Review of a minibinder against Paenibacillus pyrophosphatase

The target is a pyrophosphatase from Paenibacillus.

Target sequence: MKFNDVVERVEKVSSQYCRKFNIERDNDWFLLKIQEELGELVQCYLESAGKARSRGRSLEELKENFQNELVDLLCLTMAMARFNDLELEEAIQEKWLK

Starting binder: MNIKSLKKISLEEFEKRLEKVSKESKAAALLFANLYLSYKTFEFFYNSDKIKKSNKKLAKKLMEKAEKQHEELAKEYKALQ

The predicted pose of the binder on its target:
């Protein structure tokens, strides 16, 4: 699957979810959600690093939670970029892969 | 139990608590810093007259979530009590 195809499918999922729950996506909404998910990622990191294991989760559950929060943050960023008509694959090539 | 709300923690007090908690745990300091700055970001959206009502409601829910997460963190670290 090509990178741009993943971005479009993620955008479709985000758009459909928000429509179902009567959420009007805008850049302010995306920023609020991205900030929230960054906080969740930090929390999951602390749990996987052994500092905040007060919730009694297994090591495998902690790794899955970390993966899920990382994916959430990534996909929100993809959806925001697509919402703003940014060409992520091209931008990544110019910024990071050159 | 009597954890000071993120709403009431000034920037000066935040800096002092951040320094103290970092001596207990660098990871806890990172989480505390993230919670405080996130709270201030959500508070900005909540108080803005130029933000959609639905986003103000979301911002308020996120402020409440950050407060709860802060309370749980503070139970584990004396520097945040």
């Amino acid at each position: 699957m090509k990178f741009n195809d993943v971005v479009e499918r993620v955008e479709k999922v985000s758009s459909q979810y928000c429509r179902k729950f009567n959420i009007e996506r805008d850049n302010d909404w995306f920023l609020l959600k991205i900030q929230e998910e960054l906080g969740e990622l930090v929390q999951c990191y602390l749990e996987s690093a052994g500092k905040a294991r007060s919730r009694g989760r297994s090591l495998e559950e902690l790794k899955e939670n970390f993966q899920n929060e990382l994916v959430d943050l990534l996909c929100l960023t993809m959806a925001m970029a697509r919402f703003n008509d940014l060409e992520l694959e091209e931008a990544i090539q110019e910024k990071w892969l050159k | 139990m009597n954890i000071k709300s993120l709403k009431k923690i000034s920037l000066e007090e935040f800096e002092k608590r951040l320094e103290k908690v970092s001596k207990e745990s660098k990871a806890a300091a990172l989480l505390f810093a993230n919670l405080y700055l996130s709270y201030k970001t959500f508070e900005f959206f909540y108080n803005s007259d130029k933000i959609k009502k639905s986003n103000k409601k979301l911002a308020k829910k996120l402020m409440e979530k950050a407060e709860k997460q802060h309370e749980e963190l503070a139970k584990e670290y004396k520097a945040l009590q």

Every structure and every verdict on binding here comes from computation rather than measurement.

Against the target, p.Leu62Lys makes for a worse predicted binder than the starting design, which remains the parent. Binder Leu62, on helix 3, rests against target Leu32 and Glu36. Lysine keeps both contacts and adds a salt bridge to Glu36, but it also brings a positive charge close to target Lys33. That repulsion, or the cost of partly burying a charge, may outweigh the new bridge.

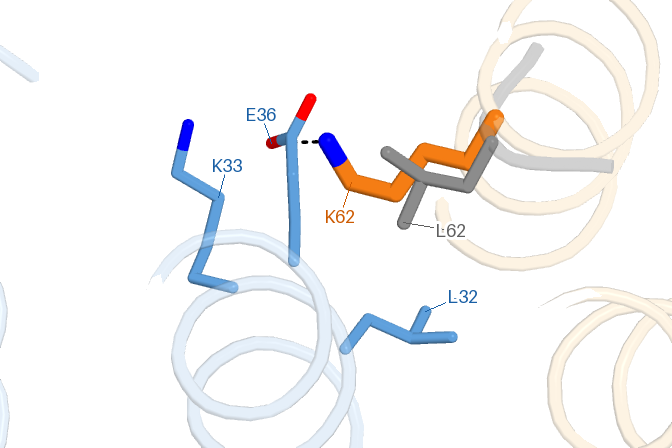
The p.Leu62Lys swap, with the old side chain in gray, the new one in orange, and target Leu32, Lys33 and Glu36 in blue. Each close-up shows one of several predicted models, with close polar atoms joined by dashes; the description keeps to bonds found in a majority of the models.

In our computational screen, the combination of p.Ser25Asp, p.Phe45Leu and p.Glu76Lys is predicted to weaken binding. In the parent, loop residue Ser25 has no lasting contact with the target, Phe45 on helix 2 lies against target Asp28 and Leu32, and Glu76 on helix 3 hydrogen-bonds to target Ser54. The variant cannot be placed reliably on the target, so its contacts are unknown and no single swap can be blamed. None is kept.

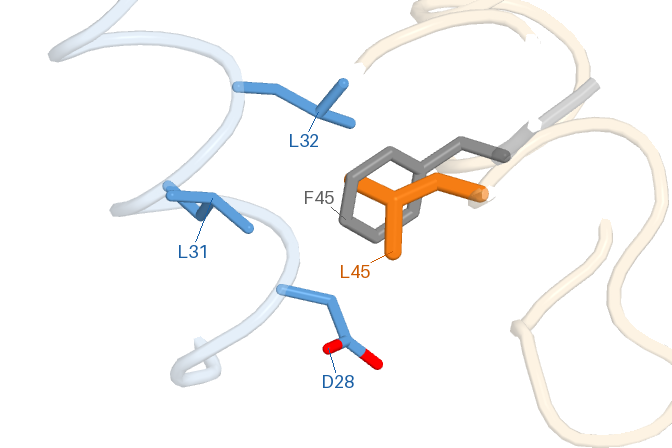
The p.Phe45Leu swap beside target Asp28, Leu31 and Leu32.

For the p.Gln69Glu variant, the modelled interface binds about as well as the parent's. Binder Gln69, on helix 3, hydrogen-bonds to target Glu40, and glutamate replaces that bond with two neighboring negative charges. Elsewhere, binder Asn34 gains a hydrogen bond to the backbone of target Gly39, which may offset the repulsion. The parent keeps glutamine.

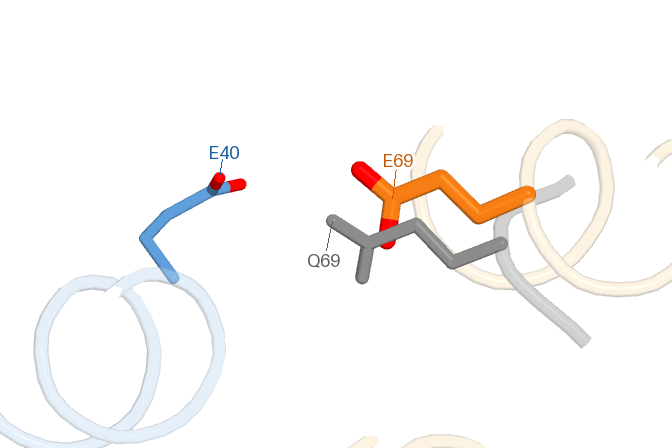
The p.Gln69Glu swap beside target Glu40.

The computed verdict on p.Tyr77Trp is essentially unchanged binding. Tyr77 sits in a binder loop and only grazes target Lys51, while tryptophan finds no stable partner at all. The position seems too peripheral for a larger ring to matter, and the swap is not carried forward.

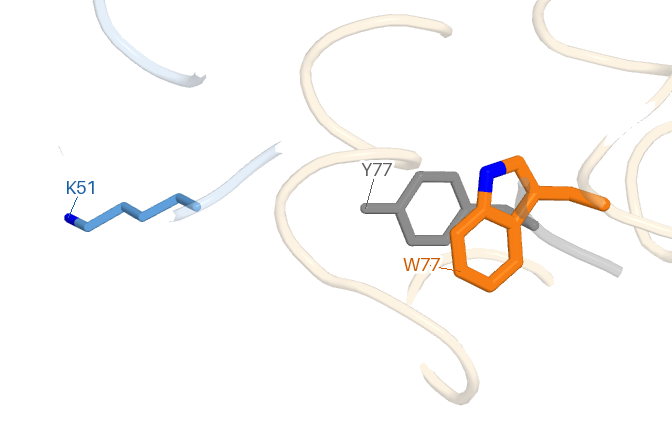
The p.Tyr77Trp swap with target Lys51.

In the variant carrying p.Leu30Val, p.Asn55Tyr and p.Lys65Ile, predicted recognition of the target is far poorer than in the parent. Binder Leu30, on helix 2, has no persistent contact in this parent, but both helix 3 positions are engaged. Asn55 hydrogen-bonds to target Asp26 and nestles against target Trp29 and Leu32, while Lys65 forms salt bridges with target Glu36 and Glu40. Tyrosine is much bulkier than asparagine, and isoleucine cannot pair with an acid. Either could be costly, but the variant yields no dependable bound structure to inspect. All three swaps are dropped.

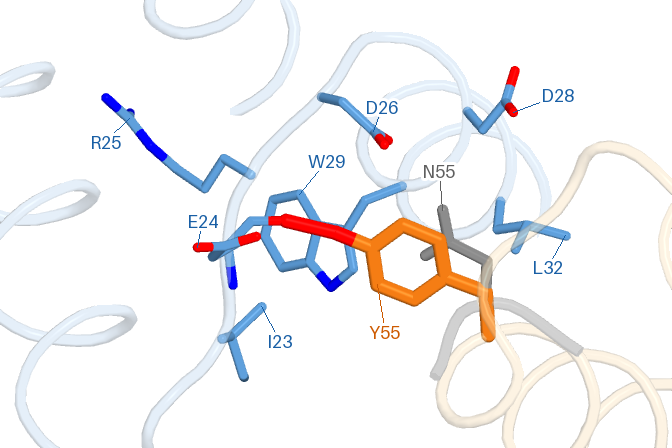
The p.Asn55Tyr swap of the triple variant, with target residues including Asp26, Trp29 and Leu32.

With p.Asn55Tyr alone, predicted recognition again falls far below that of the parent, and the binder's placement is again uncertain. The small amide of binder Asn55 can bond to target Asp26 while fitting beside Trp29 and Leu32, a space that probably cannot hold a phenol ring. This swap is enough to produce a large loss, although that does not show that its two earlier companions are harmless. Asparagine stays.

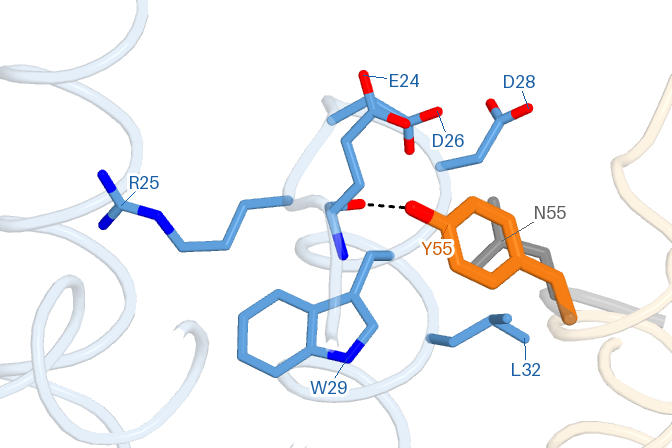
The single p.Asn55Tyr swap, with target residues including Asp26, Trp29 and Leu32.

Against the target, p.Phe45Trp, p.Ala59Val and p.Lys65Arg together make for a worse predicted binder. Locally, each looks reasonable. Tryptophan keeps the contacts with target Asp28 and Leu32 and also reaches target Leu31. Valine, on helix 3, presses on target Leu32 where alanine only brushes it, and arginine preserves the bridges to target Glu36 and Glu40. However, binder Ser38 loses its hydrogen bond to target Gln35. The added bulk may shift how the helices seat, though the effect cannot be assigned to one swap. The parent stands.

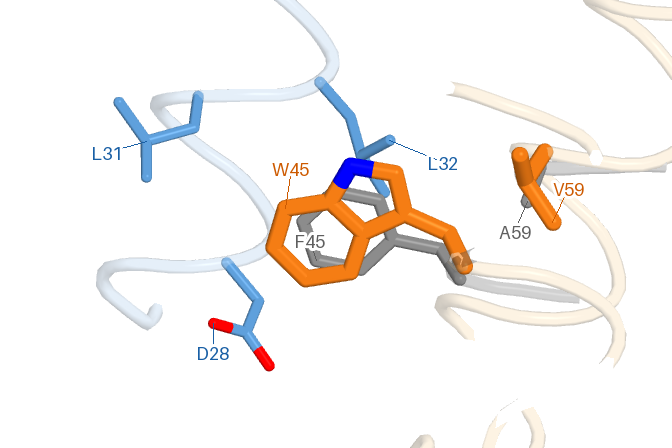
The p.Phe45Trp and p.Ala59Val swaps with target Asp28, Leu31 and Leu32.

In our computational screen, p.Phe45Val is predicted to weaken binding. Valine still touches target Leu32 but no longer reaches target Asp28. Binder Lys52 gains a hydrogen bond to the backbone of target Glu24, and binder Glu76 settles against target Arg53, yet these apparently do not compensate. The reach and broad face of phenylalanine seem useful here, and it is retained.

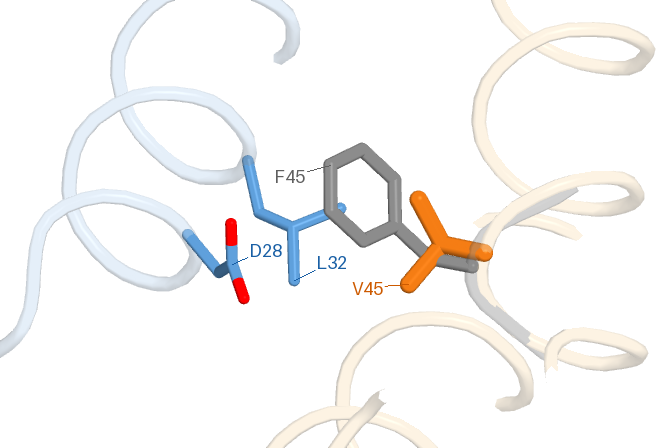
The p.Phe45Val swap beside target Asp28 and Leu32.

For the p.Leu35Tyr variant, the interface is predicted to bind better. Binder Leu35, on helix 2, makes no sustained contact, whereas the longer, hydroxyl-tipped tyrosine hydrogen-bonds to target Gln43. Binder Asn34 also bonds to the backbone of target Gly39, and binder Glu76 meets target Arg53. Each of those secondary contacts appears in an earlier variant without a net gain, which points to the tyrosine's own bond as a likely contributor. This variant becomes the parent.

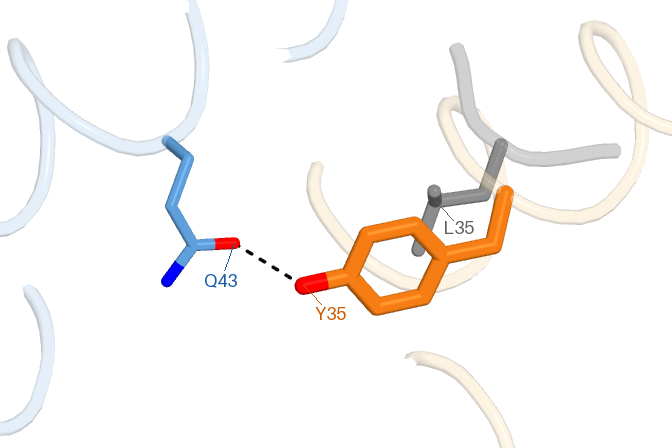
The p.Leu35Tyr swap beside target Gln43.

The computed verdict on p.Leu62Ala is greatly reduced binding. Alanine is too short to maintain leucine's contacts with target Leu32 and Glu36. The change spreads: binder Ser38 loses its bond to target Gln35, and binder Phe45 comes away from target Asp28 and Leu31. New contacts from binder Phe42 to target Glu36 and from binder Leu58 to target Lys33 do not rescue it. Taken with the lysine result, this suggests that position 62 needs both bulk and a nonpolar character. Leucine stays.

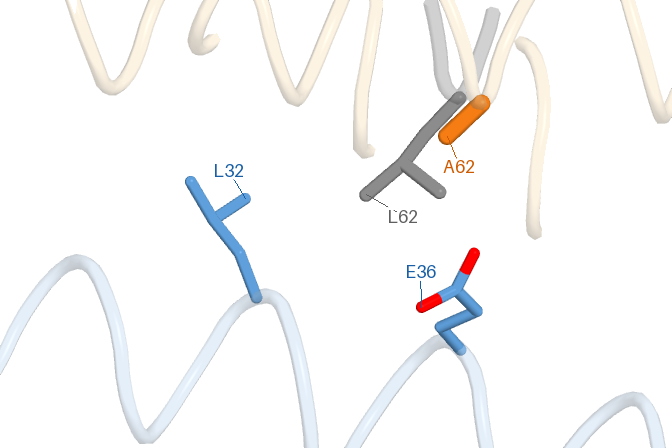
The p.Leu62Ala swap with target Leu32 and Glu36.

In the variant combining p.Leu30Phe, p.Phe42Ile and p.Lys52Thr, modelled recognition of the target is poorer. In the current parent, Leu30 leans on target Leu46, which phenylalanine only skims. Isoleucine at binder position 42, on helix 2, still meets target Leu32 and Gln35. Threonine gives up the salt bridges that the binder's loop residue Lys52 makes with target Glu24 and Asp26, and binder Gln69 also loses its bond to target Glu40. The lost charge pairing is a plausible cause, but no variant isolates it. The set is discarded.

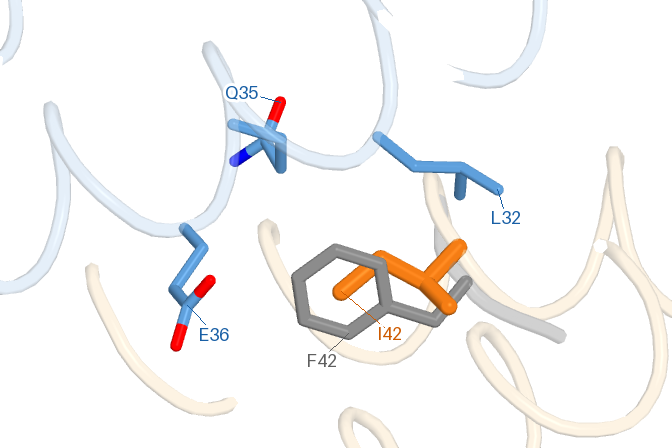
The p.Phe42Ile swap with target Leu32, Gln35 and Glu36.

In the p.Leu58Val variant, recognition is predicted to be poorer than in the parent. On binder helix 3, valine touches target Leu32 as leucine does, while binder Phe45 loses contact with target Leu31. A small shift in seating is possible, but the contacts at position 58 do not themselves explain the drop. The parent keeps leucine.

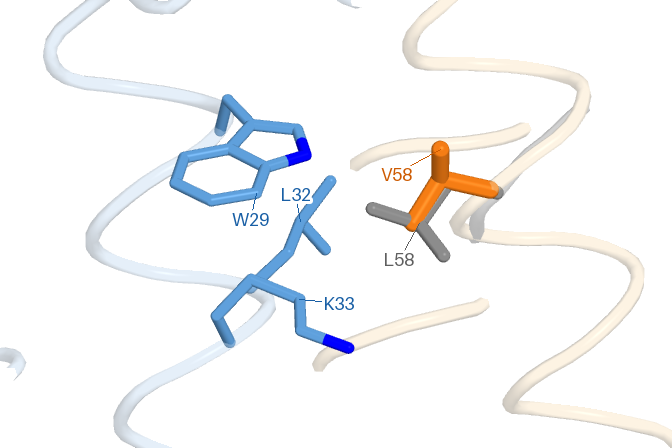
The p.Leu58Val swap with target Trp29, Leu32 and Lys33.

Against the target, p.Met1Glu, p.Leu30Ile and p.Ile51Thr together make for a better predicted binder. The binder's first residue has no regular target contact in either form, isoleucine at position 30 lies against target Leu46 just as leucine does, and loop position 51 remains in glancing contact with target Asp28. These contacts do not account for the gain, and no one swap can take the credit. All three pass into the new parent.

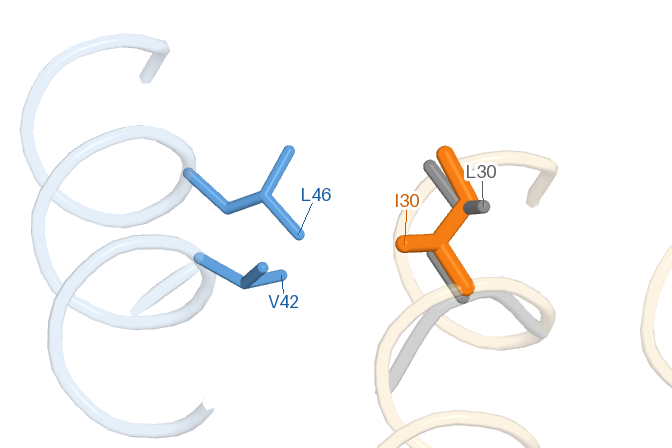
The p.Leu30Ile swap with target Val42 and Leu46.

In our computational screen, p.Thr41Phe is predicted to strengthen binding. Binder Thr41, on helix 2, reaches only target Gln35. Phenylalanine keeps that contact and extends across target Leu31 and Leu32, while binder Ala27 picks up a contact with target Leu46. Covering two adjacent leucines with an aromatic ring buries nonpolar surface, which is the likely source of the benefit. This variant becomes the parent.

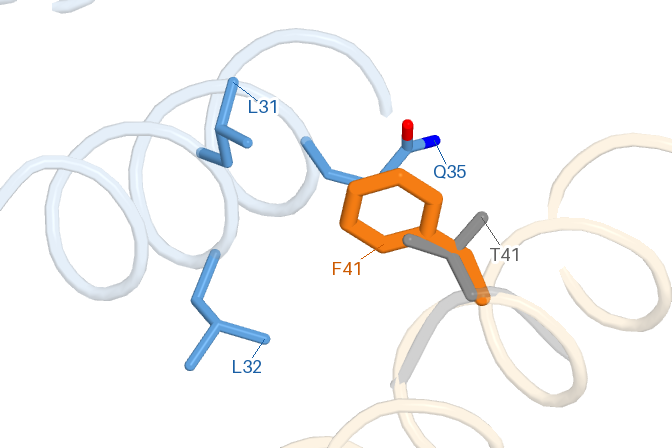
The p.Thr41Phe swap with target Leu31, Leu32 and Gln35.

For the p.Asn34Leu variant, the modelled interface binds worse. Binder Asn34, on helix 2, hydrogen-bonds to the backbone of target Gly39 and touches target Val42. Leucine lies against both but cannot make the bond. Binder Ala27, Phe42 and Phe45 also lose their respective contacts with target Leu46, Glu36 and Leu31. Glycine leaves its backbone relatively exposed, so an amide that bonds there probably suits the site better than a hydrocarbon of similar size. Asparagine is retained.

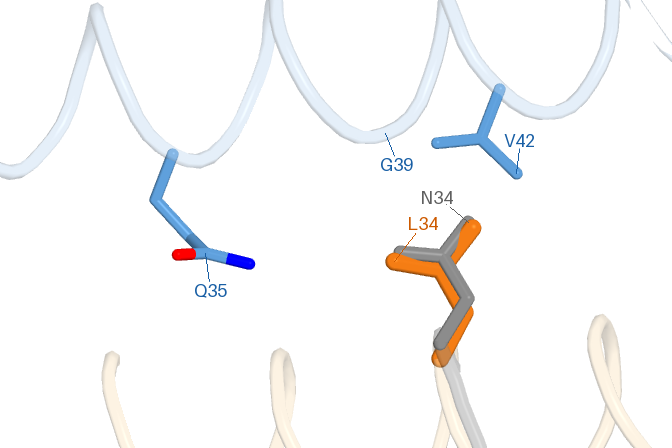
The p.Asn34Leu swap with target Gln35, Gly39 and Val42.

The computed verdict on p.Ala27Asp is about the same binding. Binder Ala27, on helix 2, sits against target Leu46 and Lys51. Aspartate keeps only the lysine contact, and despite the opposite charges no salt bridge appears. This end of the interface seems to tolerate the change without profiting from it, so the parent keeps alanine.

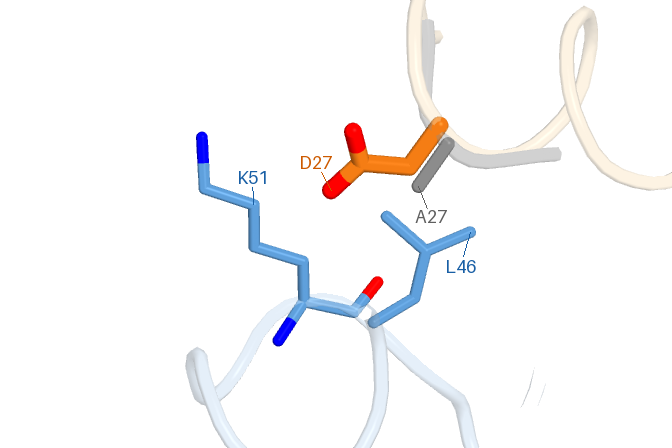
The p.Ala27Asp swap with target Leu46 and Lys51.

With p.Leu58Val made on the current parent, predicted recognition of the target is largely intact. Binder Leu58 here touches target Leu32 and Lys33. Valine holds only Leu32, and binder Lys52 loses its bond to the backbone of target Glu24. The same swap is harmful on an earlier parent, so its cost depends on the rest of the binder. Extra coverage of target Leu31 and Leu32 by binder Phe41 may cushion it, although the two parents also differ at other positions. The swap is not adopted.

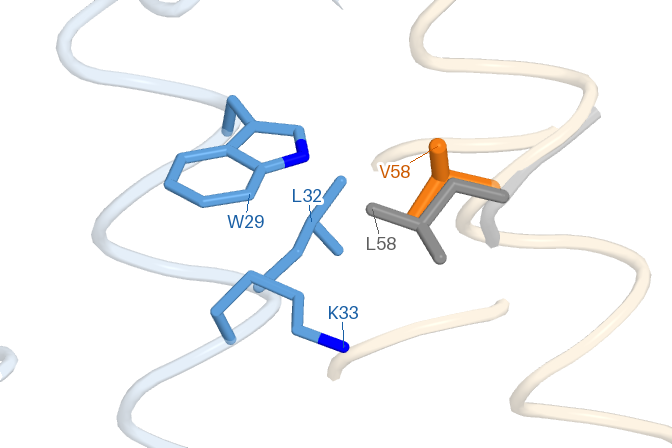
The p.Leu58Val swap on the Phe41 parent, with target Trp29, Leu32 and Lys33.

The best design overall carries p.Met1Glu, p.Leu30Ile, p.Leu35Tyr, p.Thr41Phe and p.Ile51Thr. It is predicted to bind far better than the starting design, and its interface is modelled with confidence.

Final binder: ENIKSLKKISLEEFEKRLEKVSKESKAAAILFANYYLSYKFFEFFYNSDKTKKSNKKLAKKLMEKAEKQHEELAKEYKALQ

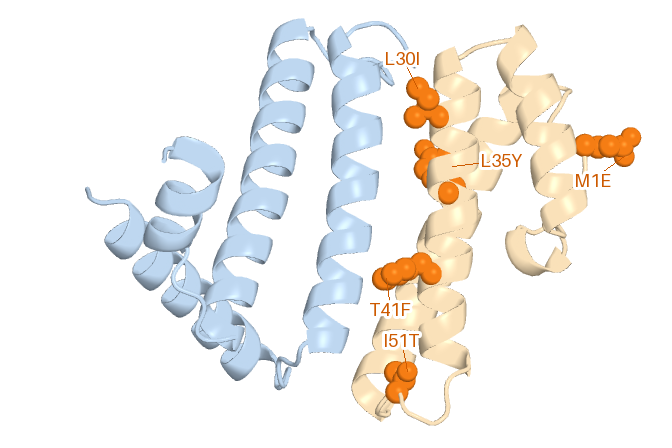
The final complex, with the target in pale blue, the binder in pale orange, and side chains that differ from the start as orange spheres.

The predictions favor a binder that surrounds target Leu31 and Leu32 with substantial nonpolar side chains. Binder Phe41, Phe42 and Phe45 supply them from helix 2, and Leu58 and Leu62 from helix 3. Single swaps support phenylalanine at positions 41 and 45 and, most strongly, leucine at 62, while the need for leucine at 58 depends on context. Further along the target, binder Ala27, Ile30 and Leu31 cover target Leu46.

Around this core, the predictions favor polar groups of suitable reach: a compact asparagine at binder position 55 for target Asp26, another at 34 for the backbone of target Gly39, and tyrosine at 35 for target Gln43. The bond from binder Ser38 to target Gln35 looks worth preserving, since both variants that lose it fare worse. Binder Lys52 pairs with target Glu24 and Asp26, binder Lys65 with target Glu36 and Glu40, and binder Glu76 with target Arg53. Keeping those charges is prudent, though they are changed only alongside other swaps.

The predictions argue against a bulky ring at binder position 55, a very small or positively charged residue at 62, a short side chain at 45, and a nonpolar replacement at 34. They favor added bulk where it reaches new target surface while leaving the existing hydrogen bonds in place.